# Side-chain replacements in a nanobody directed at an antibiotic biosynthesis monooxygenase

The target was an antibiotic biosynthesis monooxygenase from Alteromonadaceae.

Target sequence: MVTEMARLVVSPENKIRFEKAVSLAVEHFKQAEGCHSFALDAVIENEGEYVLLVRWDSVEAHMETFRQSEGFAAWRSLVSEFFIAPPAVVHTRTVIDGF

Starting nanobody, numbered sequentially along the chain: DVQLVESGGGLVQAGGSLRLSCAASGFTFSDSYMYWGRQAPGKGREWVSGITDDGDIEAYASSVKGRFTISRDNAKNTLYLQMNNLKPEDTALYYCARIHITTIDDGRLYSTHWGQGTQVTVSS

Predicted starting complex, target first:
């Protein structure tokens, strides 16, 4: 189980439209093989910046299986025009679960 | 109770057109995001098109873009899919779905409700 952590940056004037587009895209992740959760967090310190948090069975489930799916094509068609910088993506795993 | 009732399916020749309707009840339609999906015989479900609550954003699967148009009439609680230039590979059971997002504190909960579907058959 790994977490996709993607930094997404949009123009502040497009925040509401971007969030609506992401809301339309949630079902594609819910239907995706090996996807367990989906959340979009707004960065409090920087308007128009977001962190996408998606839990996957593995890096391969995200980067190979999902990326080749119609769900990923739908995600890109909904959101890619909003980005003013390339998404910055890493995958993490919990090493300390403190409380 | 959430109810979604699709209609407007049928048999049509390739190159023809159909307009599907989805009548919604049991919820505030104007607050819901909606989409169309389809399922061909022997295939999994395929997303076709989606639309936001006010219609500001429309999205389409690559296989139907330029041929299908999603729309909604919030006064009539009805979702539509105009399908033009139909091809045999468009043959499927077409269903509408409601995306329901519930706020918990400052977060959102997501759920989906599906209709029963209407059959579209495109002959060559």
């Amino acid at each position: 189980m790994v977490t996709e952590m993607a930094r997404l940056v949009v123009s502040p004037e497009n925040k509401i439209r971007f969030e609506k587009a992401v809301s339309l895209a949630v079902e594609h992740f819910k239907q995706a093989e090996g996807c367990h959760s989906f959340a979009l967090d707004a960065v409090i310190e920087n308007e128009g910046e977001y962190v996408l948090l998606v839990r996957w069975d593995s890096v391969e489930a995200h980067m190979e299986t999902f990326r080749q799916s119609e769900g990923f094509a739908a995600w890109r068609s909904l959101v890619s025009e909003f980005f003013i910088a390339p998404p910055a993506v890493v995958h993490t795993r919990t090493v300390i679960d403190g409380f | 109770d959430v109810q979604l009732v699709e209609s407007g399916g049928g048999l049509v020749q390739a190159g023809g057109s159909l307009r599907l309707s989805c009548a919604a009840s049991g919820f505030t339609f104007s607050d819901s995001y909606m989409y169309w999906g389809r399922q061909a015989p022997g295939k999994g479900r395929e997303w076709v098109s989606g639309i936001t609550d006010d219609g500001d954003i429309e999205a389409y699967a690559s296989s139907v873009k330029g041929r299908f148009t999603i729309s909604r009439d919030n006064a009539k609680n009805t979702l539509y899919l105009q399908m033009n230039n139909l091809k045999p590979e468009d043959t499927a059971l077409y269903y509408c779905a409601r995306i329901h997002i519930t706020t918990i504190d400052d977060g959102r909960l997501y759920s989906t409700h599906w209709g029963q579907g209407t059959q579209v058959t495109v002959s060559s």

All structures and binding effects described here were computed, and would need confirmation by experiment.

## CDR2 and its surroundings

Round 1 introduced T52A at a binder threonine that lay against target Lys20 and Leu24. The variant's predicted affinity decreased relative to the parent, the best design so far. Ala52 scarcely reached either residue, suggesting that it was too small. Elsewhere, binder Asp56 lost its salt bridge to target Arg17, and binder Tyr110 moved its hydrogen bond from target Glu27 to Ser23.

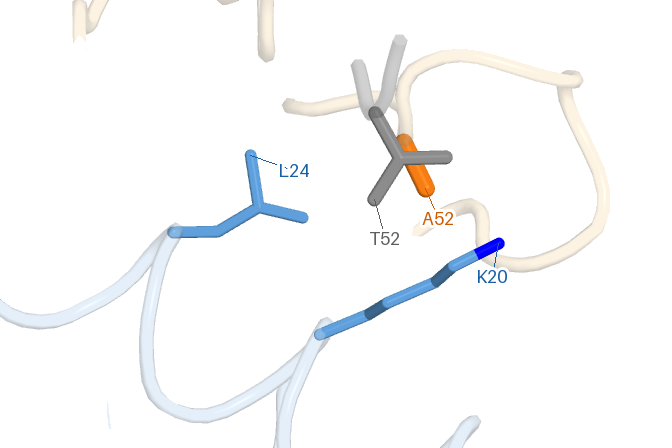
T52A beside target Lys20 and Leu24, with the old side chain gray, the new one orange and target residues blue. Each close-up shows one of several predicted models, with close polar atoms joined by dashes; the text goes by what most predictions agree on, which may be fewer bonds.

Round 2, G50A/T52K, changed the same threonine and binder Gly50, which grazed target Leu24. The variant lost heavily to the parent on computed affinity. No reliable pose emerged; a lysine near target Lys20 may have been repelled, although Ala50 could also have contributed.

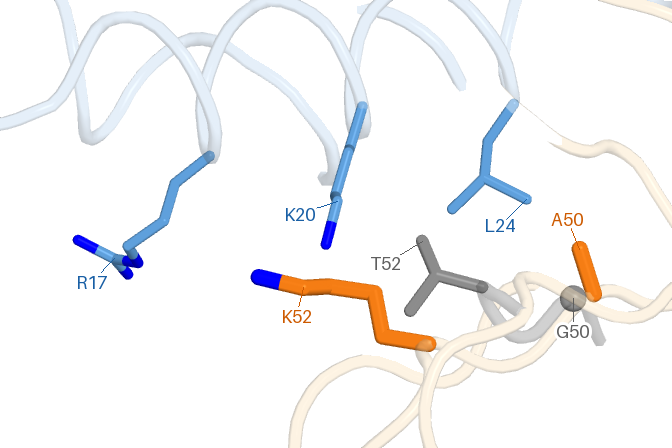
G50A/T52K with target Arg17, Lys20 and Leu24.

In round 3, D56G/I57L removed the binder's salt bridge to target Arg17 and reshaped the isoleucine covering target Lys20, Ala21 and Leu24. Introducing the pair was predicted to weaken binding greatly. The binder could not be placed confidently, and either the lost charge or the altered branching might have been responsible.

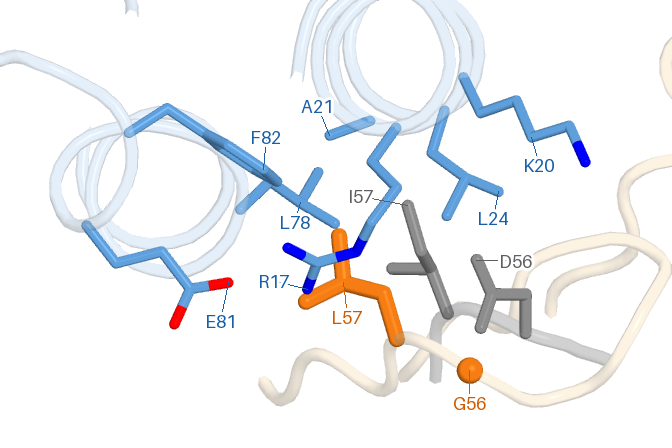
D56G/I57L with target residues including Arg17, Lys20, Ala21 and Leu24.

Round 4, I57W/T112K, replaced that isoleucine and CDR3 Thr112, which hydrogen-bonded to target Glu27. These replacements sharply weakened modelled binding. The pose was uncertain; either larger side chain could have crowded the interface.

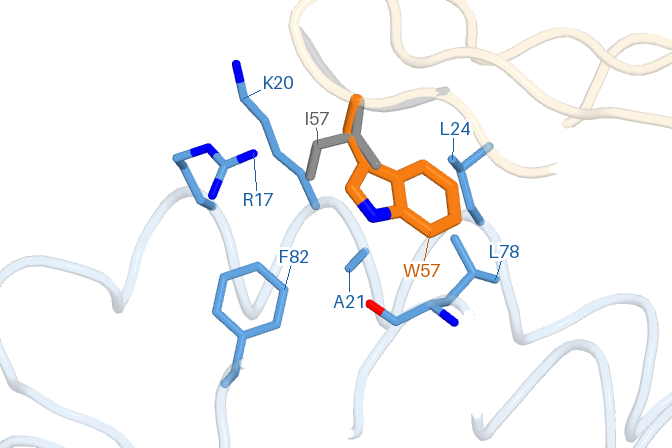
I57W, laid onto the parent's pose, with target residues including Ala21, Leu24, Leu78 and Phe82.

Round 5 applied D54I to a binder aspartate that formed a salt bridge with target Lys20. With this replacement, predicted binding held about steady, and the parent was retained. Ile54 only brushed Lys20, and the bridge from binder Asp56 to target Arg17 also disappeared. Neither bridge seemed essential, perhaps because binder Asp53 still paired with Lys20.

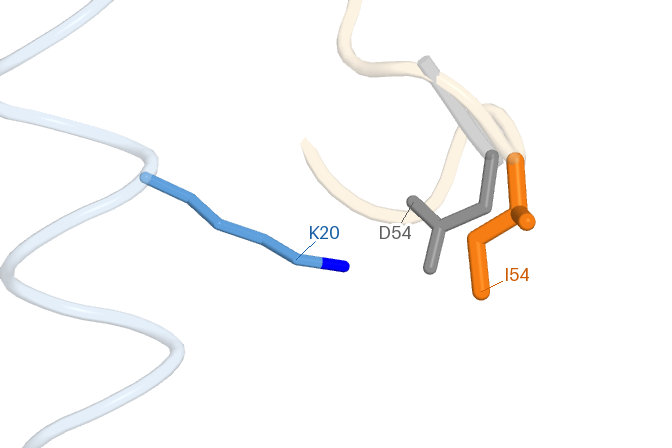
D54I beside target Lys20.

Round 6, D56S/R108S, changed the binder's partner for target Arg17 and a CDR3 arginine that hydrogen-bonded to target Ser23. The variant's computed affinity fell steeply. No dependable pose was available to explain why, and the two replacements were not tested separately.

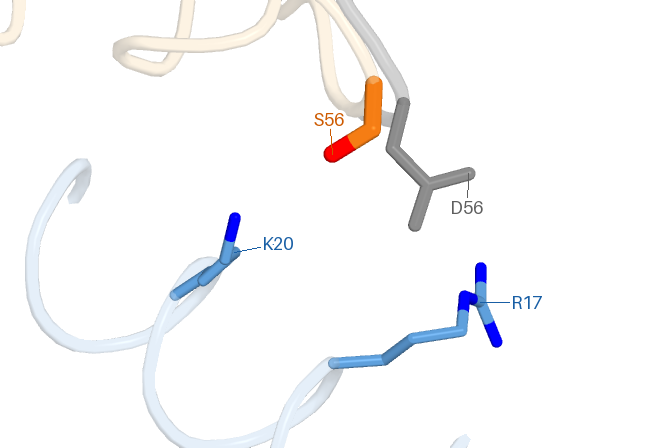
D56S with target Arg17 and Lys20.

## The patch around target Leu24

Round 7 introduced Y33D/I51Q. In the binder, CDR1 Tyr33 rested on target Lys20, Ser23 and Leu24, while Ile51 only skimmed Leu24. The variant trailed the parent in predicted affinity. Its placement was unresolved, but exchanging a ring for a charge beside a leucine was a plausible cost.

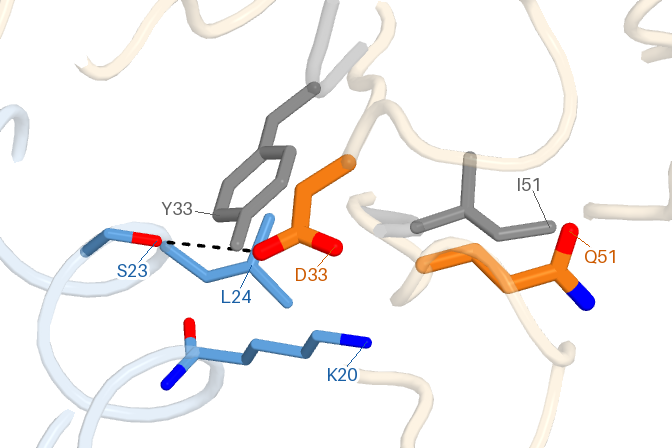
Y33D/I51Q with target Lys20, Ser23 and Leu24.

Round 8 tested I57Q alone, at the binder's contact with target Lys20, Ala21 and Leu24. Once glutamine was introduced, binding was expected to be far weaker. No convincing complex was obtained, and a polar amide probably suited the nonpolar Ala21 and Leu24 poorly. This sensitivity was consistent with both earlier pairs that replaced Ile57.

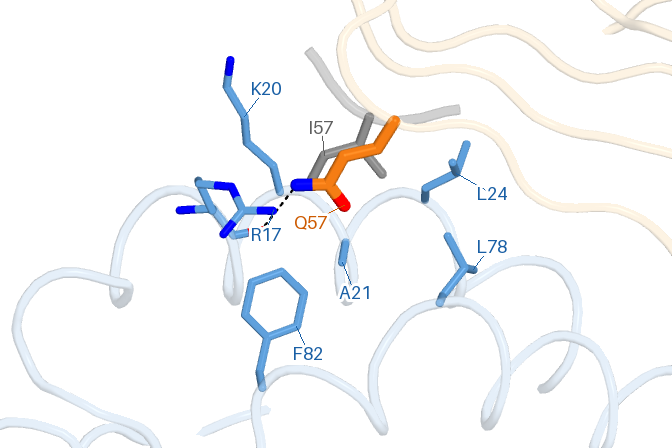
I57Q with target residues including Lys20, Ala21, Leu24 and Leu78.

## CDR3 against target Val26, Glu27 and Lys30

In round 9, Y110G removed a binder tyrosine that lay across target Val26 and Lys30 and hydrogen-bonded to Glu27. The replacement weakened predicted binding. Gly110 made no persistent contact, suggesting that this position needed a side chain to reach the target helix.

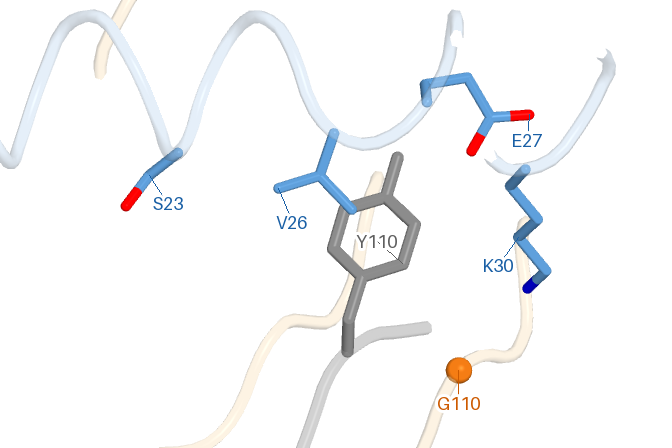
Y110G with target Ser23, Val26, Glu27 and Lys30.

Round 10, G50R/Y110G, combined that truncation with an arginine at binder position 50, on the margin of target Leu24. With both, computed binding weakened severely. The pose was undetermined. Because Y110G alone had cost less, Arg50 probably added a penalty, perhaps through crowding.

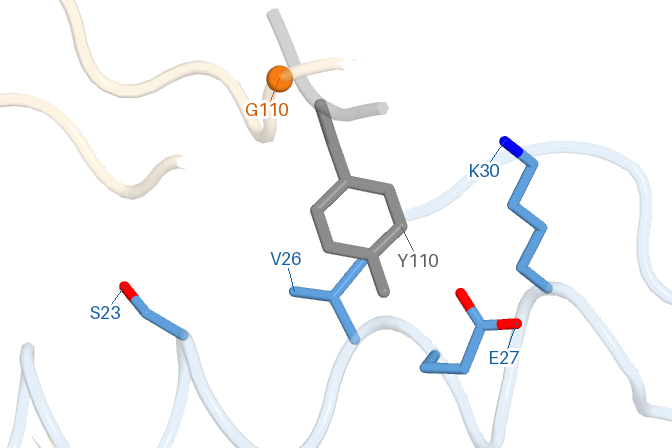
Y110G, laid onto the parent's pose, with target Ser23, Val26, Glu27 and Lys30.

Round 11, I51T/Y110W, altered the binder's glancing contact with target Leu24 and enlarged the ring over target Val26 and Lys30. Predicted affinity decreased greatly. Without a trustworthy pose, a poor fit of tryptophan could not be distinguished from a disturbance of CDR2 by threonine.

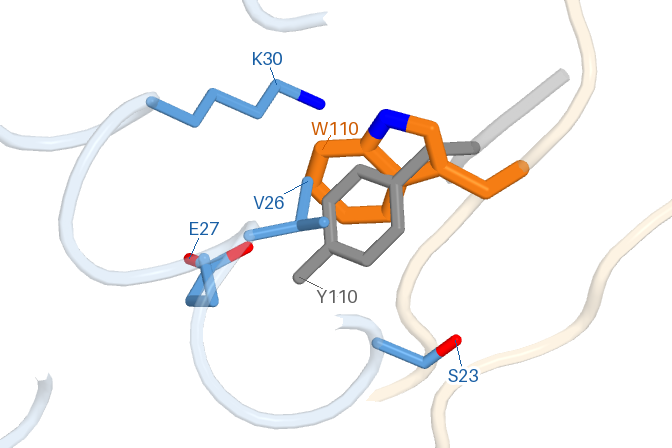
Y110W with target Ser23, Val26, Glu27 and Lys30.

## CDR1 and CDR3 along the target helix

Round 12 introduced Y33F/T103R. Binder Tyr33 contacted target Lys20, Ser23 and Leu24, whereas CDR3 Thr103 had no lasting partner. The variant beat the parent by a wide margin on computed affinity, and both replacements were carried forward. Phe33 kept the same contacts and Arg103 gained no stable ones, so the contacts did not explain the improvement. Losing the hydroxyl may have eased burial of the ring, but an indirect effect of Arg103 remained possible.

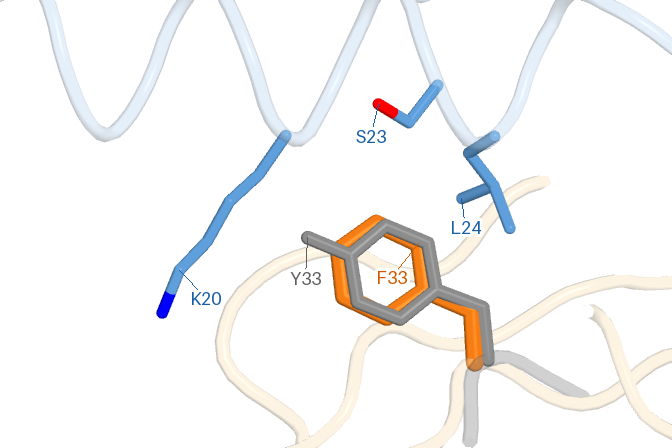
Y33F with target Lys20, Ser23 and Leu24.

Round 13, F33W/D54N, enlarged that ring and neutralized one of the binder aspartates paired with target Lys20. Introducing these into the new parent was predicted to weaken binding drastically. No pose could be assigned with confidence. Since position 54 had tolerated isoleucine, the bulk of Trp33 was the likelier cause.

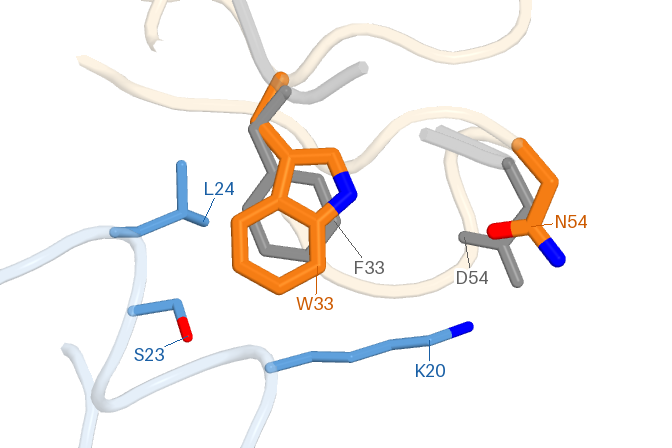
F33W/D54N with target Lys20, Ser23 and Leu24.

Round 14 tested Y35H/D56E. In this parent, binder Tyr35 lay against target Leu24 and Glu27 and hydrogen-bonded to the Leu24 backbone, while binder Asp56 paired with target Arg17. The replacements weakened modelled binding. Glu56 preserved the salt bridge, but His35 made only marginal contact with Leu24. Lost packing at position 35 was therefore a reasonable explanation, though it was not isolated.

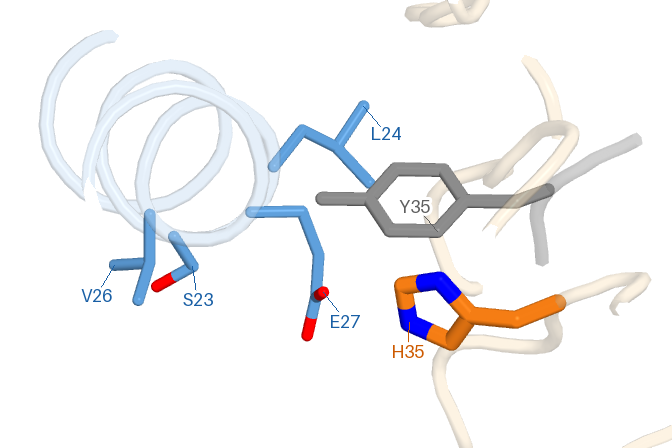
Y35H with target Ser23, Leu24, Val26 and Glu27.

Round 15 introduced D105G/Y110L in CDR3. Binder Asp105 had no consistent target contact, while Tyr110 touched target Val26, Glu27 and Lys30 and hydrogen-bonded to the side chain and backbone of Glu27. With the pair, predicted binding improved, and the variant became the parent. Leu110 settled against target Ser23 and Val26, so the tyrosine's hydrogen bonds appeared dispensable. Leucine may have suited Val26 better, or glycine may have relaxed the loop.

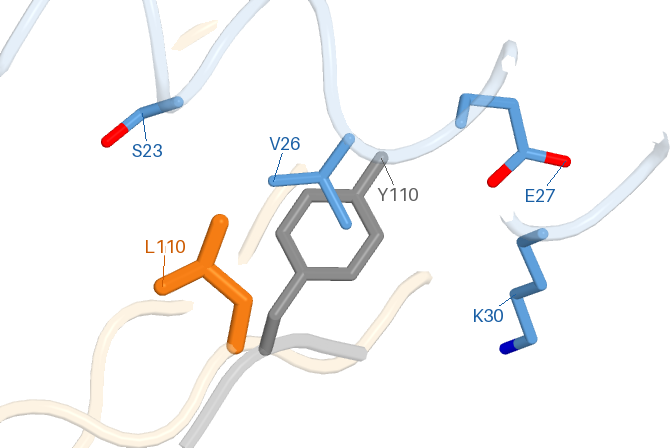
Y110L with target Ser23, Val26, Glu27 and Lys30.

In round 16, L110N exchanged the binder leucine on target Ser23 and Val26 for a polar residue of similar size. The variant's computed affinity decreased. Asn110 only grazed target Lys30, and the pose shifted. Binder Ile99 left target Leu24, and binder Arg108 lost the salt bridge it had by then formed with target Glu19. New contacts from binder Ile57 to target Lys20 and from binder Ile101 to target Ser23 did not compensate. Nonpolar packing at position 110 thus seemed to help hold CDR3 in place.

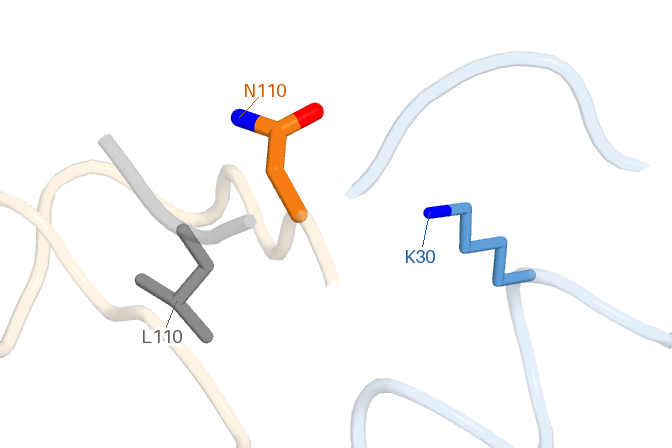
L110N beside target Lys30, with the parent laid onto the new pose.

Round 17 applied Y35M to the binder tyrosine that touched target Leu24 and Glu27 and hydrogen-bonded to the Leu24 backbone. The variant surpassed the parent in predicted affinity and was kept. Met35 retained only the packing against Glu27, so the contacts alone did not account for the gain. A flexible, nonpolar side chain may have fitted this space better than the rings of tyrosine or histidine.

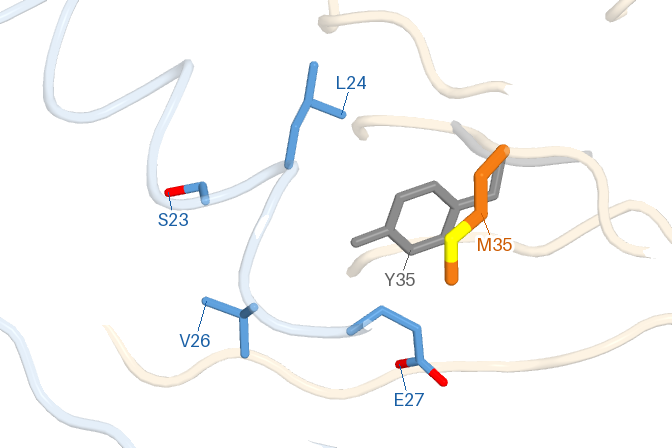
Y35M with target Ser23, Leu24, Val26 and Glu27.

## The interface as a whole

The best design carried Y33F/Y35M/T103R/D105G/Y110L. It had a confidently modelled interface and ranked far above the starting nanobody in predicted binding.

Final sequence: DVQLVESGGGLVQAGGSLRLSCAASGFTFSDSFMMWGRQAPGKGREWVSGITDDGDIEAYASSVKGRFTISRDNAKNTLYLQMNNLKPEDTALYYCARIHITRIGDGRLLSTHWGQGTQVTVSS

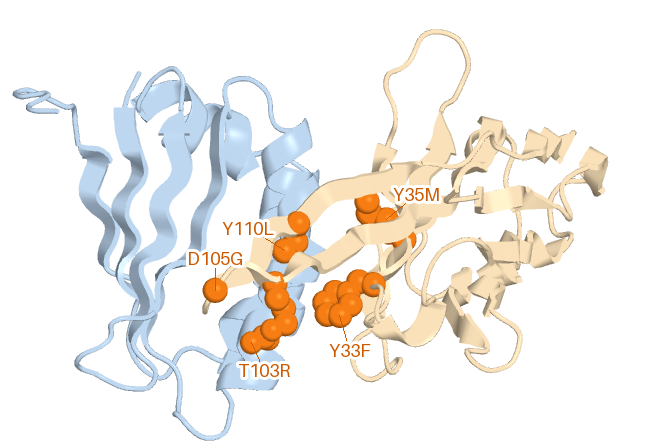
The final complex, with the target pale blue, the binder pale orange and side chains that differ from the start as orange spheres.

The predictions favored a binder that covered the target helix around Leu24 with moderately sized, mostly nonpolar side chains: Phe33, Thr52, Ile57 and Ile99, extended by Leu110 on target Ser23 and Val26 and by Met35 on target Glu27. Single replacements gave the clearest support, favoring isoleucine over glutamine at 57, threonine over alanine at 52, leucine over asparagine at 110 and methionine over tyrosine at 35. Phe33, Arg103 and Gly105 were introduced only in pairs.

Around this patch, the favored design matched the target's charges. Binder Asp53 and Asp54 faced target Lys20, binder Asp56 faced target Arg17, and binder Arg108 faced target Glu19, although Asp54 was replaceable. Binder Thr112 kept its hydrogen bond to target Glu27. Binder Trp47, Ala59, Ser62 and Trp114 also made contacts but, like Asp53 and Ile99, were never varied.

The predictions disfavored truncation at binder positions 52 and 110 and polar amides at 57 and 110. Less certainly, because the evidence came from paired replacements, they also argued against tryptophan at 33, 57 or 110 and against charged residues at 33, 50, 52 or 112.